Student: The target is a DUF4258 domain-containing protein from unclassified Spirochaetota, possibly just one domain of it: MEHEDTFRKIQESSLKHDIMWSIHTSERMIERQITSTGVIHVLLNGKIIEEYETNIIVFGWYDNKPIHVVCFYNENEKKAFITSVYHPDEKHFESDFKTRRKR

The starting minibinder is: QKSRKVRAKPKSRKQKYILLFLINFFMEKIGVTLKLRRDKEDSNTYIIRFSEKDPESKLELFASTLSKLLPGAEVEIID

Computed backbone of the complex, before any changes:
């Protein structure tokens, strides 16, 4: 699948620390008590739970907390771009933190 | 009583990246718990509040390190 190829490239970039952290994403990570190490851990050890045209959501656990990483791979820059990072809540996701609740 | 906040006004986007990097470094490598917000009256000013459980020496190290990394920026320990 194209998304699995994208995910592999994101993982390879994460291993090399070729990751783009925008100021806004960095501020949200701090607010949410999520560190760069936590994001990298989830990217390397997690799994795709949602796939969009340009982005994927990767789910994993770090420090006993669930983390969703919304990301894409920029082919021109050869970097993983992190667009959002958060702790999923049970209002929007089922108890497995993988399945979006229907409303 | 205890000073728990650092007020920092980076002068550029580059200094903002350095500030945010240092915050991440302290959370990850030093092991502090902190909260970050922008000042309501000046969106270029950041307020960094350290947890009451972290010793003041870690806050002081952060402020002094930040002052060295951000030449010309305002860095101030506040209550």
């Amino acid at each position: 699948m194209e998304h699995e190829d994208t995910f592999r490239k994101i993982q390879e970039s994460s291993l090399k620390h070729d990751i783009m952290w925008s100021i806004h994403t960095s501020e949200r990570m701090i607010e949410r008590q999520i560190t760069s190490t936590g994001v990298i851990h989830v990217l390397l050890n997690g799994k795709i739970i949602e796939e969009y045209e340009t982005n994927i959501i990767v789910f994993g656990w770090y420090d006993n907390k669930p983390i969703h990483v919304v990301c894409f791979y920029n082919e021109n820059e050869k970097k993983a771009f992190i667009t959002s990072v958060y702790h999923p809540d049970e209002k929007h996701f089922e108890s497995d933190f993988k399945t979006r609740r229907k409303r | 009583q205890k000073s728990r906040k650092v007020r920092a006004k980076p002068k550029s986007r580059k200094q903002k990246y350095i500030l945010l990097f240092l915050i991440n470094f302290f959370m990850e490598k030093i092991g502090v718990t902190l909260k970050l917000r922008r000042d309501k009256e000046d969106s270029n000013t950041y307020i960094i509040r350290f947890s009451e459980k972290d010793p003041e020496s870690k806050l002081e190290l952060f402020a002094s390190t930040l002052s060295k990394l951000l030449p010309g920026a305002e860095v101030e320990i506040i209550d």

Tutor: Every structure and outcome here is a computed prediction, and none is a laboratory measurement.

Student: What does the first round, L20H/N24Q on the binder, do?

Tutor: It ranks worse than the starting design. On the binder's first helix, L20 lies against target I23, S26 and E27, while N24 hydrogen-bonds to target S36, including its backbone. Histidine is more polar than leucine, and glutamine reaches farther than asparagine, so either could disturb the fit. The variant has no reliable placement on the target, which leaves its contacts unknown.

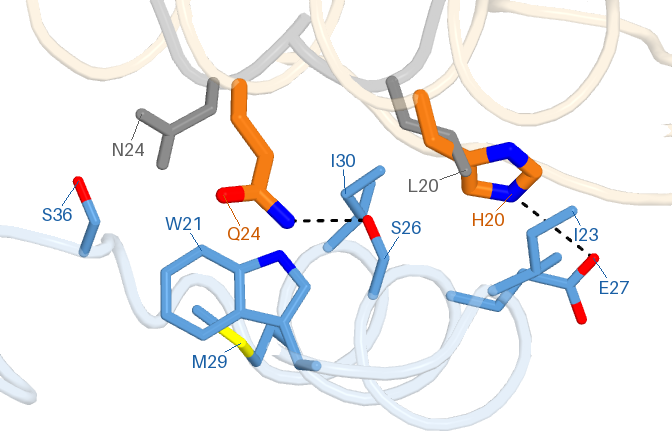
L20H/N24Q near target I23, S26, E27 and S36, with old side chains gray, new ones orange and target residues blue. These views use one predicted model apiece and draw its polar contacts as dashes; the text counts only contacts that most of the models share.

Student: What about I23W/N24G?

Tutor: The predicted effect is negative, with no dependable pose. Binder I23, on the same helix, rests against target I30, where tryptophan may be too bulky. Glycine removes the side chain that meets target S36 and tends to loosen helices.

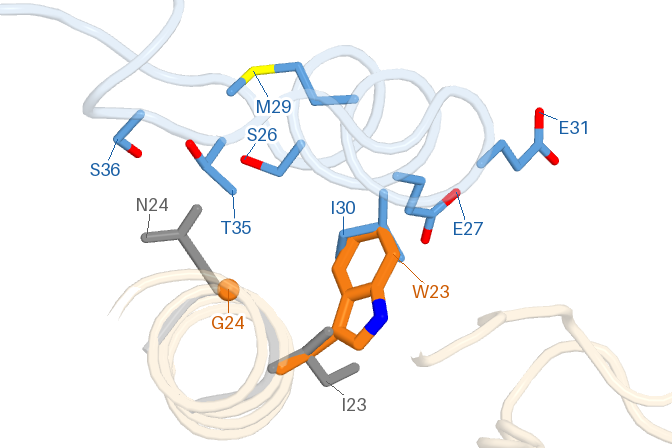
I23W/N24G laid onto the earlier pose, near target I30 and S36.

Student: And N24F/Y46L?

Tutor: This ranks worse, and the binder's position is uncertain. Y46, on its third strand, touches and hydrogen-bonds to target E27. Both new side chains are nonpolar and cannot keep the old side-chain hydrogen bonds, but I can't separate their effects.

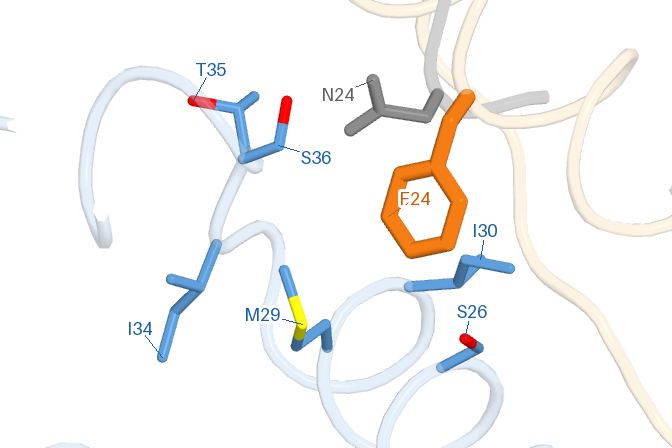
N24F beside target S26, M29, I30 and S36.

Student: How does L36F/Y46F fare?

Tutor: Its predicted effect is negative, and no trustworthy complex emerges. L36, on the binder's second strand, sits against target E27 and I30, where a rigid ring might crowd it. Y46F removes the hydroxyl that can bond to target E27.

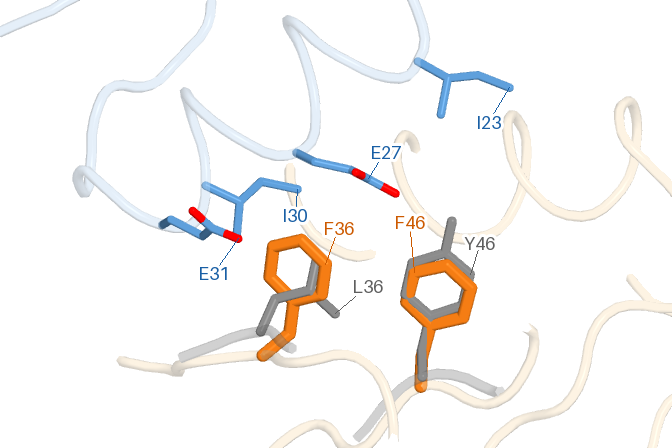
L36F/Y46F with target I23, E27, I30 and E31.

Student: What happens with R13L/L20N?

Tutor: The design ranks worse and lacks a reliable pose. R13, on the binder's first helix, only grazes target I23. Asparagine at 20 offers less nonpolar surface to that same isoleucine, a plausible cost, although losing the arginine could matter too.

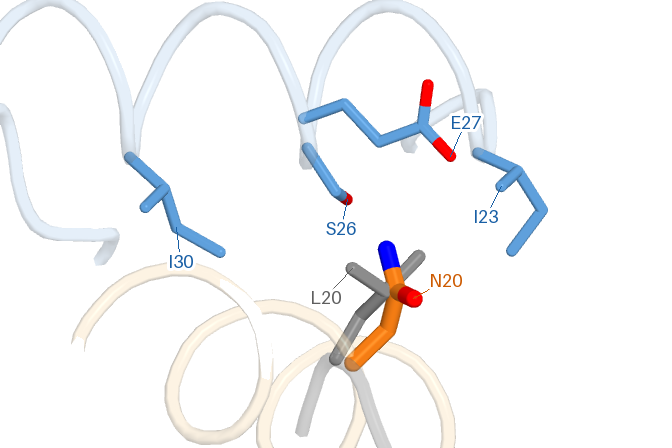
L20N beside target I23, S26, E27 and I30.

Student: Suppose L20H comes with E28T?

Tutor: The predicted effect is negative here as well. E28, on the binder's first helix, touches target T35 and T37 and hydrogen-bonds to the latter. Threonine may be too short to do that, and it suits helices poorly. With the placement unresolved and L20 also changed, that remains an inference.

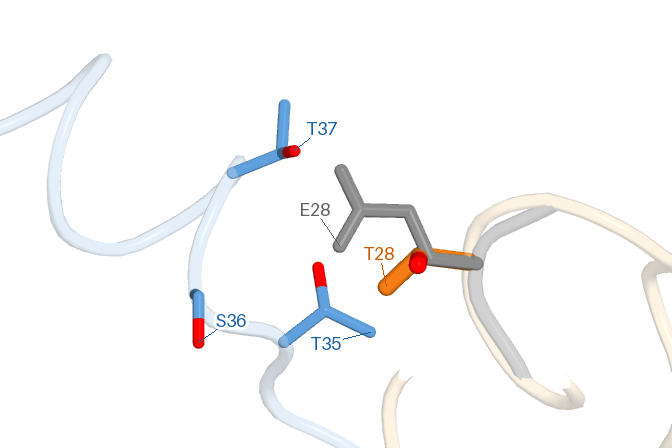
E28T laid onto the earlier pose, near target T35, S36 and T37.

Student: And L20K/E28D?

Tutor: That ranks worse, without a credible pose. Aspartate keeps the charge at binder position 28 but shortens its reach toward target T37. Lysine at 20 could in principle pair with target E27, but it also brings a charge up to nonpolar target I23.

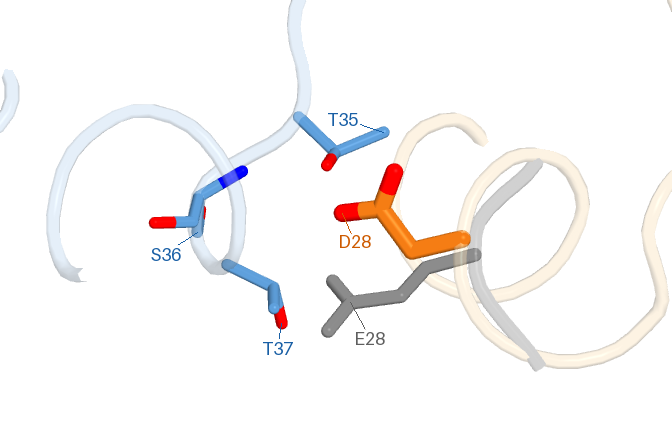
E28D laid onto the earlier pose, near target T35, S36 and T37.

Student: What does E28T/R38Y give?

Tutor: A negative predicted effect, with the docking left uncertain. R38, on the binder's second strand, forms a salt bridge with target E27 that neutral tyrosine cannot make. The threonine may also forfeit the bond to target T37.

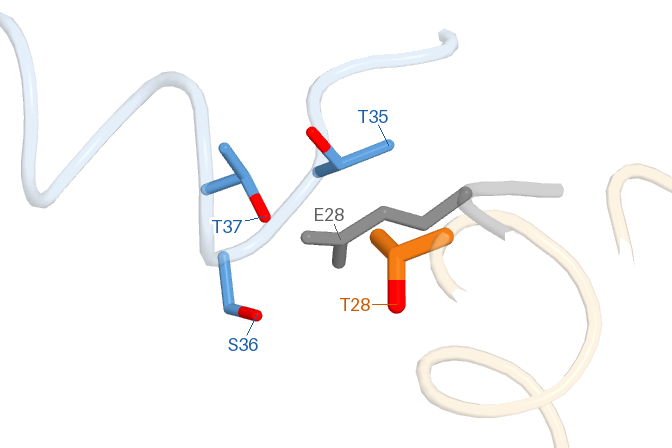
E28T beside target T35, S36 and T37.

Student: How about M27L/E28K?

Tutor: It ranks worse, so the starting design remains the running best. M27, on the binder's first helix, lies against target I30 and Q33, and branched leucine may fit them less well. Lysine at 28 replaces a hydrogen-bond acceptor with a positively charged donor. No reliable pose shows which matters.

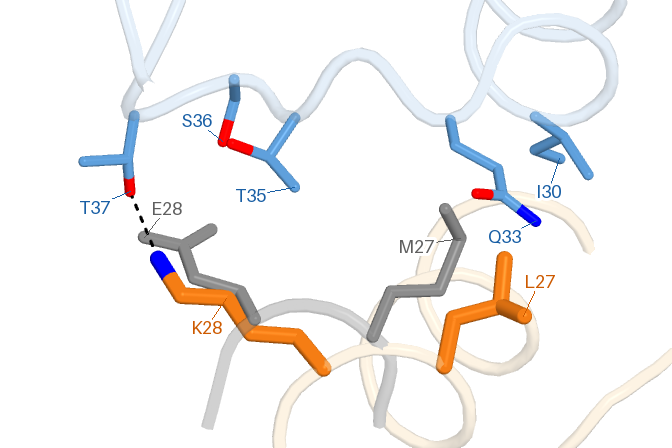
M27L/E28K with target I30, Q33, T35, S36 and T37.

Student: What comes of F21N/N24F?

Tutor: The predicted effect is positive, and this becomes the running best. Binder F24 trades the hydrogen bonds to target S36 for packing against target S26, M29 and I30, a largely nonpolar patch that should suit a ring. Binder E28 loses its packing on target T35. Position 21, on the same helix, has no consistent target contact before or after. Still, N24F ranked worse alongside Y46L, so its companion matters, and I can't credit the ring alone.

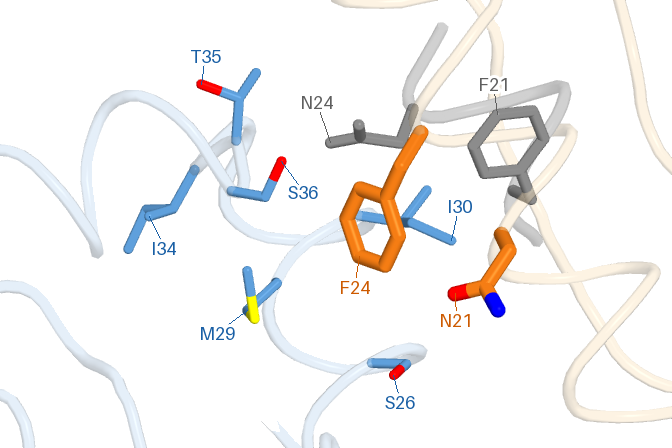
F21N/N24F near target S26, M29, I30 and S36.

Student: Building on that, what does K16T/I30K do?

Tutor: It ranks far better, and both mutations carry forward. On the binder's first helix, T16 touches target I23 just as K16 did, and position 30 has no lasting target contact with either side chain. The changes appear elsewhere: binder Y17 gains a hydrogen bond to the backbone of target I23, F24 reaches target S36, and M27 reaches target T35. Meanwhile binder E28 loses its bond to target T37, and L36 its contact with target E27. The helix may be seated better, but the mutated residues' own contacts don't explain the gain.

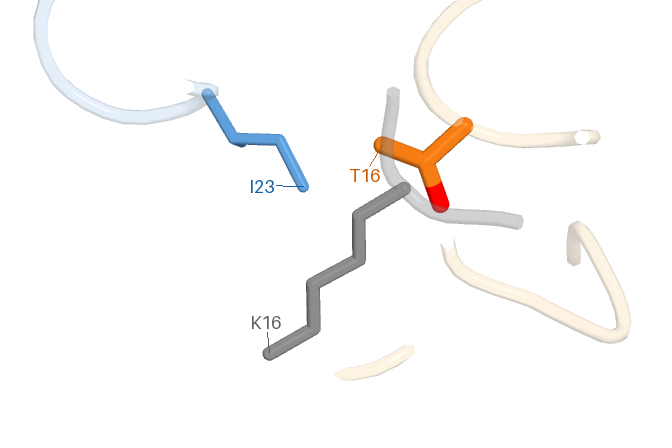
K16T beside target I23.

Student: And Y17Q/M27L?

Tutor: The predicted effect is strongly negative. Y17, on the binder's first helix, packs against target S22 and I23 and bonds to the backbones of target W21 and I23. Q17 keeps only the W21 bond and touches target M20. Binder L27 retains target I30 but loses Q33 and T35.

Elsewhere, binder F24 leaves target I30, E28 loses a hydrogen bond to target Y62, and L34 loses its backbone bond to target Q33. New contacts, including a salt bridge from binder R13 to target E77, apparently don't compensate.

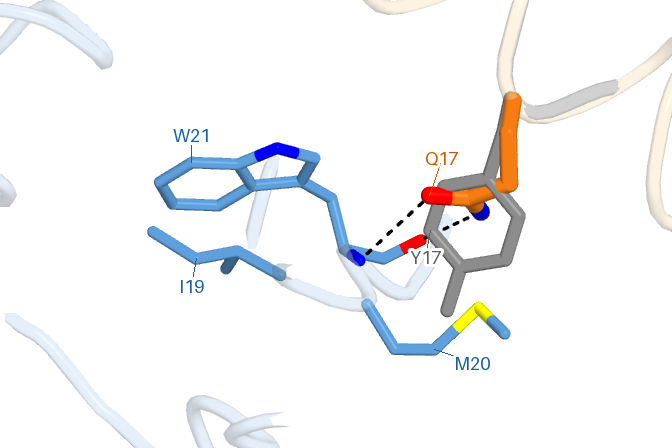
Y17Q near target I19, M20 and W21, with the old binder laid onto the new pose.

Student: What about Y17H/F24M?

Tutor: The ranking is essentially unchanged, and the running best stays. Binder H17 still lies against target S22 and I23, without tyrosine's backbone bonds. M24 keeps target M29, I30 and T35 but loses S26 and S36. Added packing by binder R13 and L20 may offset these losses. It suggests that position 24 can accept a flexible nonpolar side chain as well as a ring.

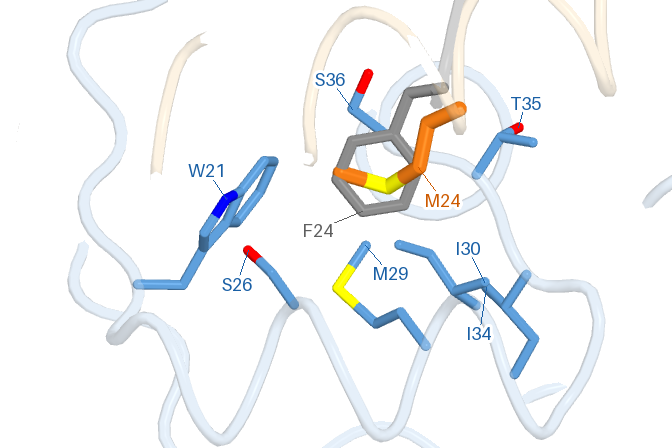
F24M with target S26, M29, I30, T35 and S36.

Student: How does R13K/I23E turn out?

Tutor: It ranks far worse, with no dependable pose. Lysine preserves the charge at binder position 13, which only brushes the target. Glutamate at 23 puts a charge where the binder meets nonpolar target I30, making it the likelier cause, though neither mutation appears alone.

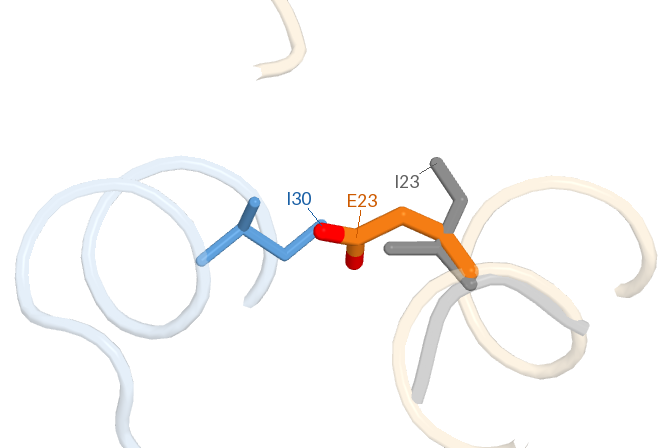
I23E laid onto the earlier pose, beside target I30.

Student: And L20Y/L34K?

Tutor: The predicted effect is strongly negative, and the placement becomes uncertain. Binder L20 sits against target I23 and S26, where tyrosine may be too large. L34, on the binder's second strand, bonds to target Q33 through its backbone. Lysine could keep that bond, so any harm from it may be indirect, perhaps through the binder's fold.

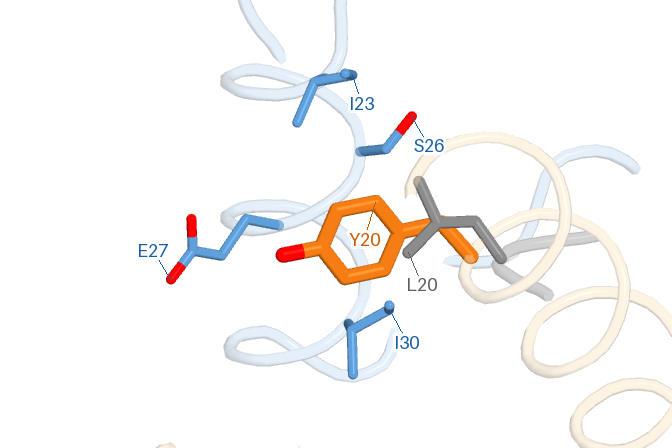
L20Y beside target I23, S26, E27 and I30.

Student: What does Y17Q/Y46L do?

Tutor: It ranks far better and becomes the running best, with a shifted pose. Binder Q17 leaves target S22 and I23 to pack against M20 and W21, keeping the bond to W21's backbone. L46 gives up tyrosine's bond to target E27 and meets target I23, a good nonpolar match.

Binder L20 moves from target I23 to W21, N21 now hydrogen-bonds to that tryptophan, and R13 forms a salt bridge with target E77. Binder I23 and F24 both lose target I30.

Student: Haven't both mutations appeared before?

Tutor: Yes, each in a pair that ranked worse. Y17Q made similar contacts alongside M27L, so those contacts alone aren't enough. Keeping M27, adding L46, or both may be what makes the shifted arrangement favorable.

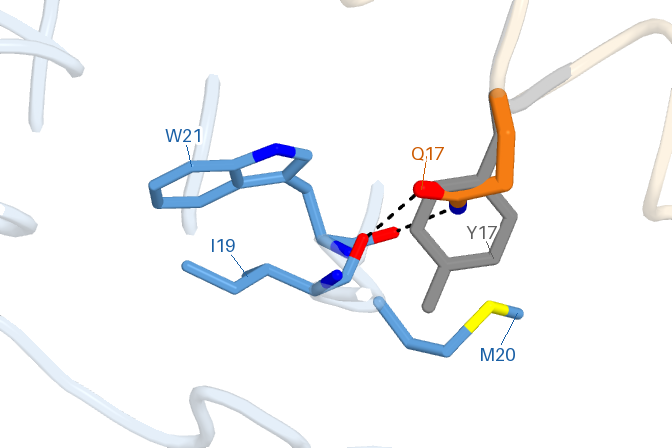
Y17Q near target I19, M20 and W21, with the old binder laid onto the new pose.

Student: From there, what about K35E/L36V?

Tutor: The predicted effect is strongly negative. On the binder's second strand, the shorter V36 keeps target I30 but loses the contact L36 makes with target E27. K35 only skims target I30, and E35 makes no consistent contact. Lost packing could be responsible, as could adding negative charge near the target's glutamates.

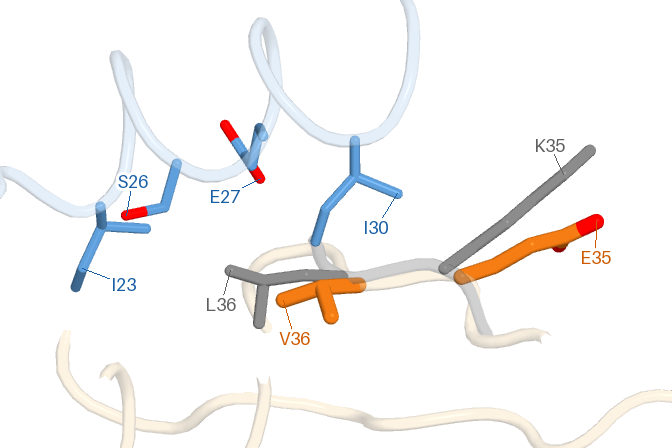
K35E/L36V with target I23, S26, E27 and I30.

Student: And K35R/L36E?

Tutor: That ranks far worse, with no reliable pose. Arginine keeps the charge at binder position 35, whereas glutamate at 36 would face nonpolar target I30 and like-charged E27. That mismatch seems the more probable cause.

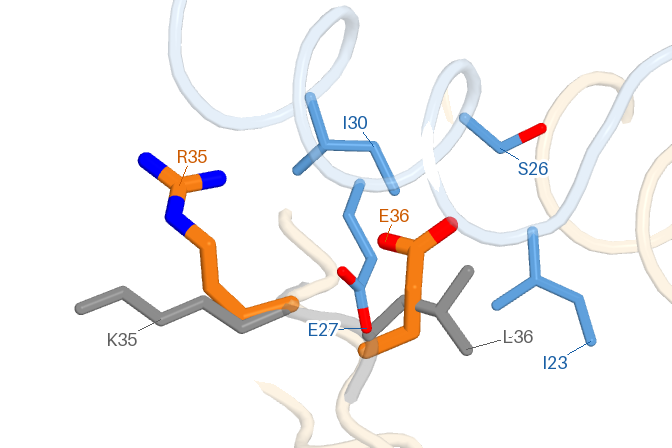
K35R/L36E laid onto the earlier pose, near target E27 and I30.

Student: Which design is best overall?

Tutor: The one carrying K16T/Y17Q/F21N/N24F/I30K/Y46L. It ranks far better than the start, and its interface is predicted with confidence: QKSRKVRAKPKSRKQTQILLNLIFFFMEKKGVTLKLRRDKEDSNTLIIRFSEKDPESKLELFASTLSKLLPGAEVEIID

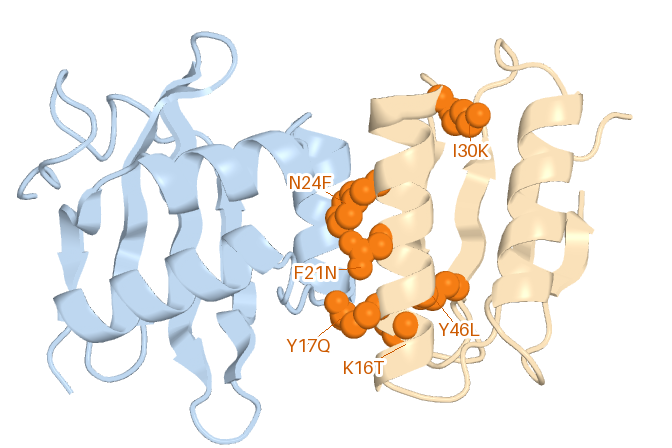
The final complex, with the target pale blue, the binder pale orange and side chains that differ from the start as orange spheres.

Student: So what does this target want from a binder?

Tutor: The predictions favor a helix that gathers around target W21, with polar Q17 and N21 supplying hydrogen bonds and L20 and F24 supplying nonpolar packing. F24 also covers target S26, M29 and S36, and methionine looks tolerable there in the earlier pose. Binder M27 and L36 cover target I30, while T16, L46 and R38 meet target I23.

Around those patches, the predictions favor long charged side chains: binder R13 pairs with target E77, and E28 hydrogen-bonds to target S36 and T37. Binder R38 also links to target E27 through a backbone hydrogen bond.

They disfavor charge at binder positions 23 and 36, polar or bulkier replacements for L20, resizing L36, leucine at 27, and shortening or reversing the charge of E28. All of these come from paired mutations, so they are tendencies, and the same mutation can fare very differently with another partner.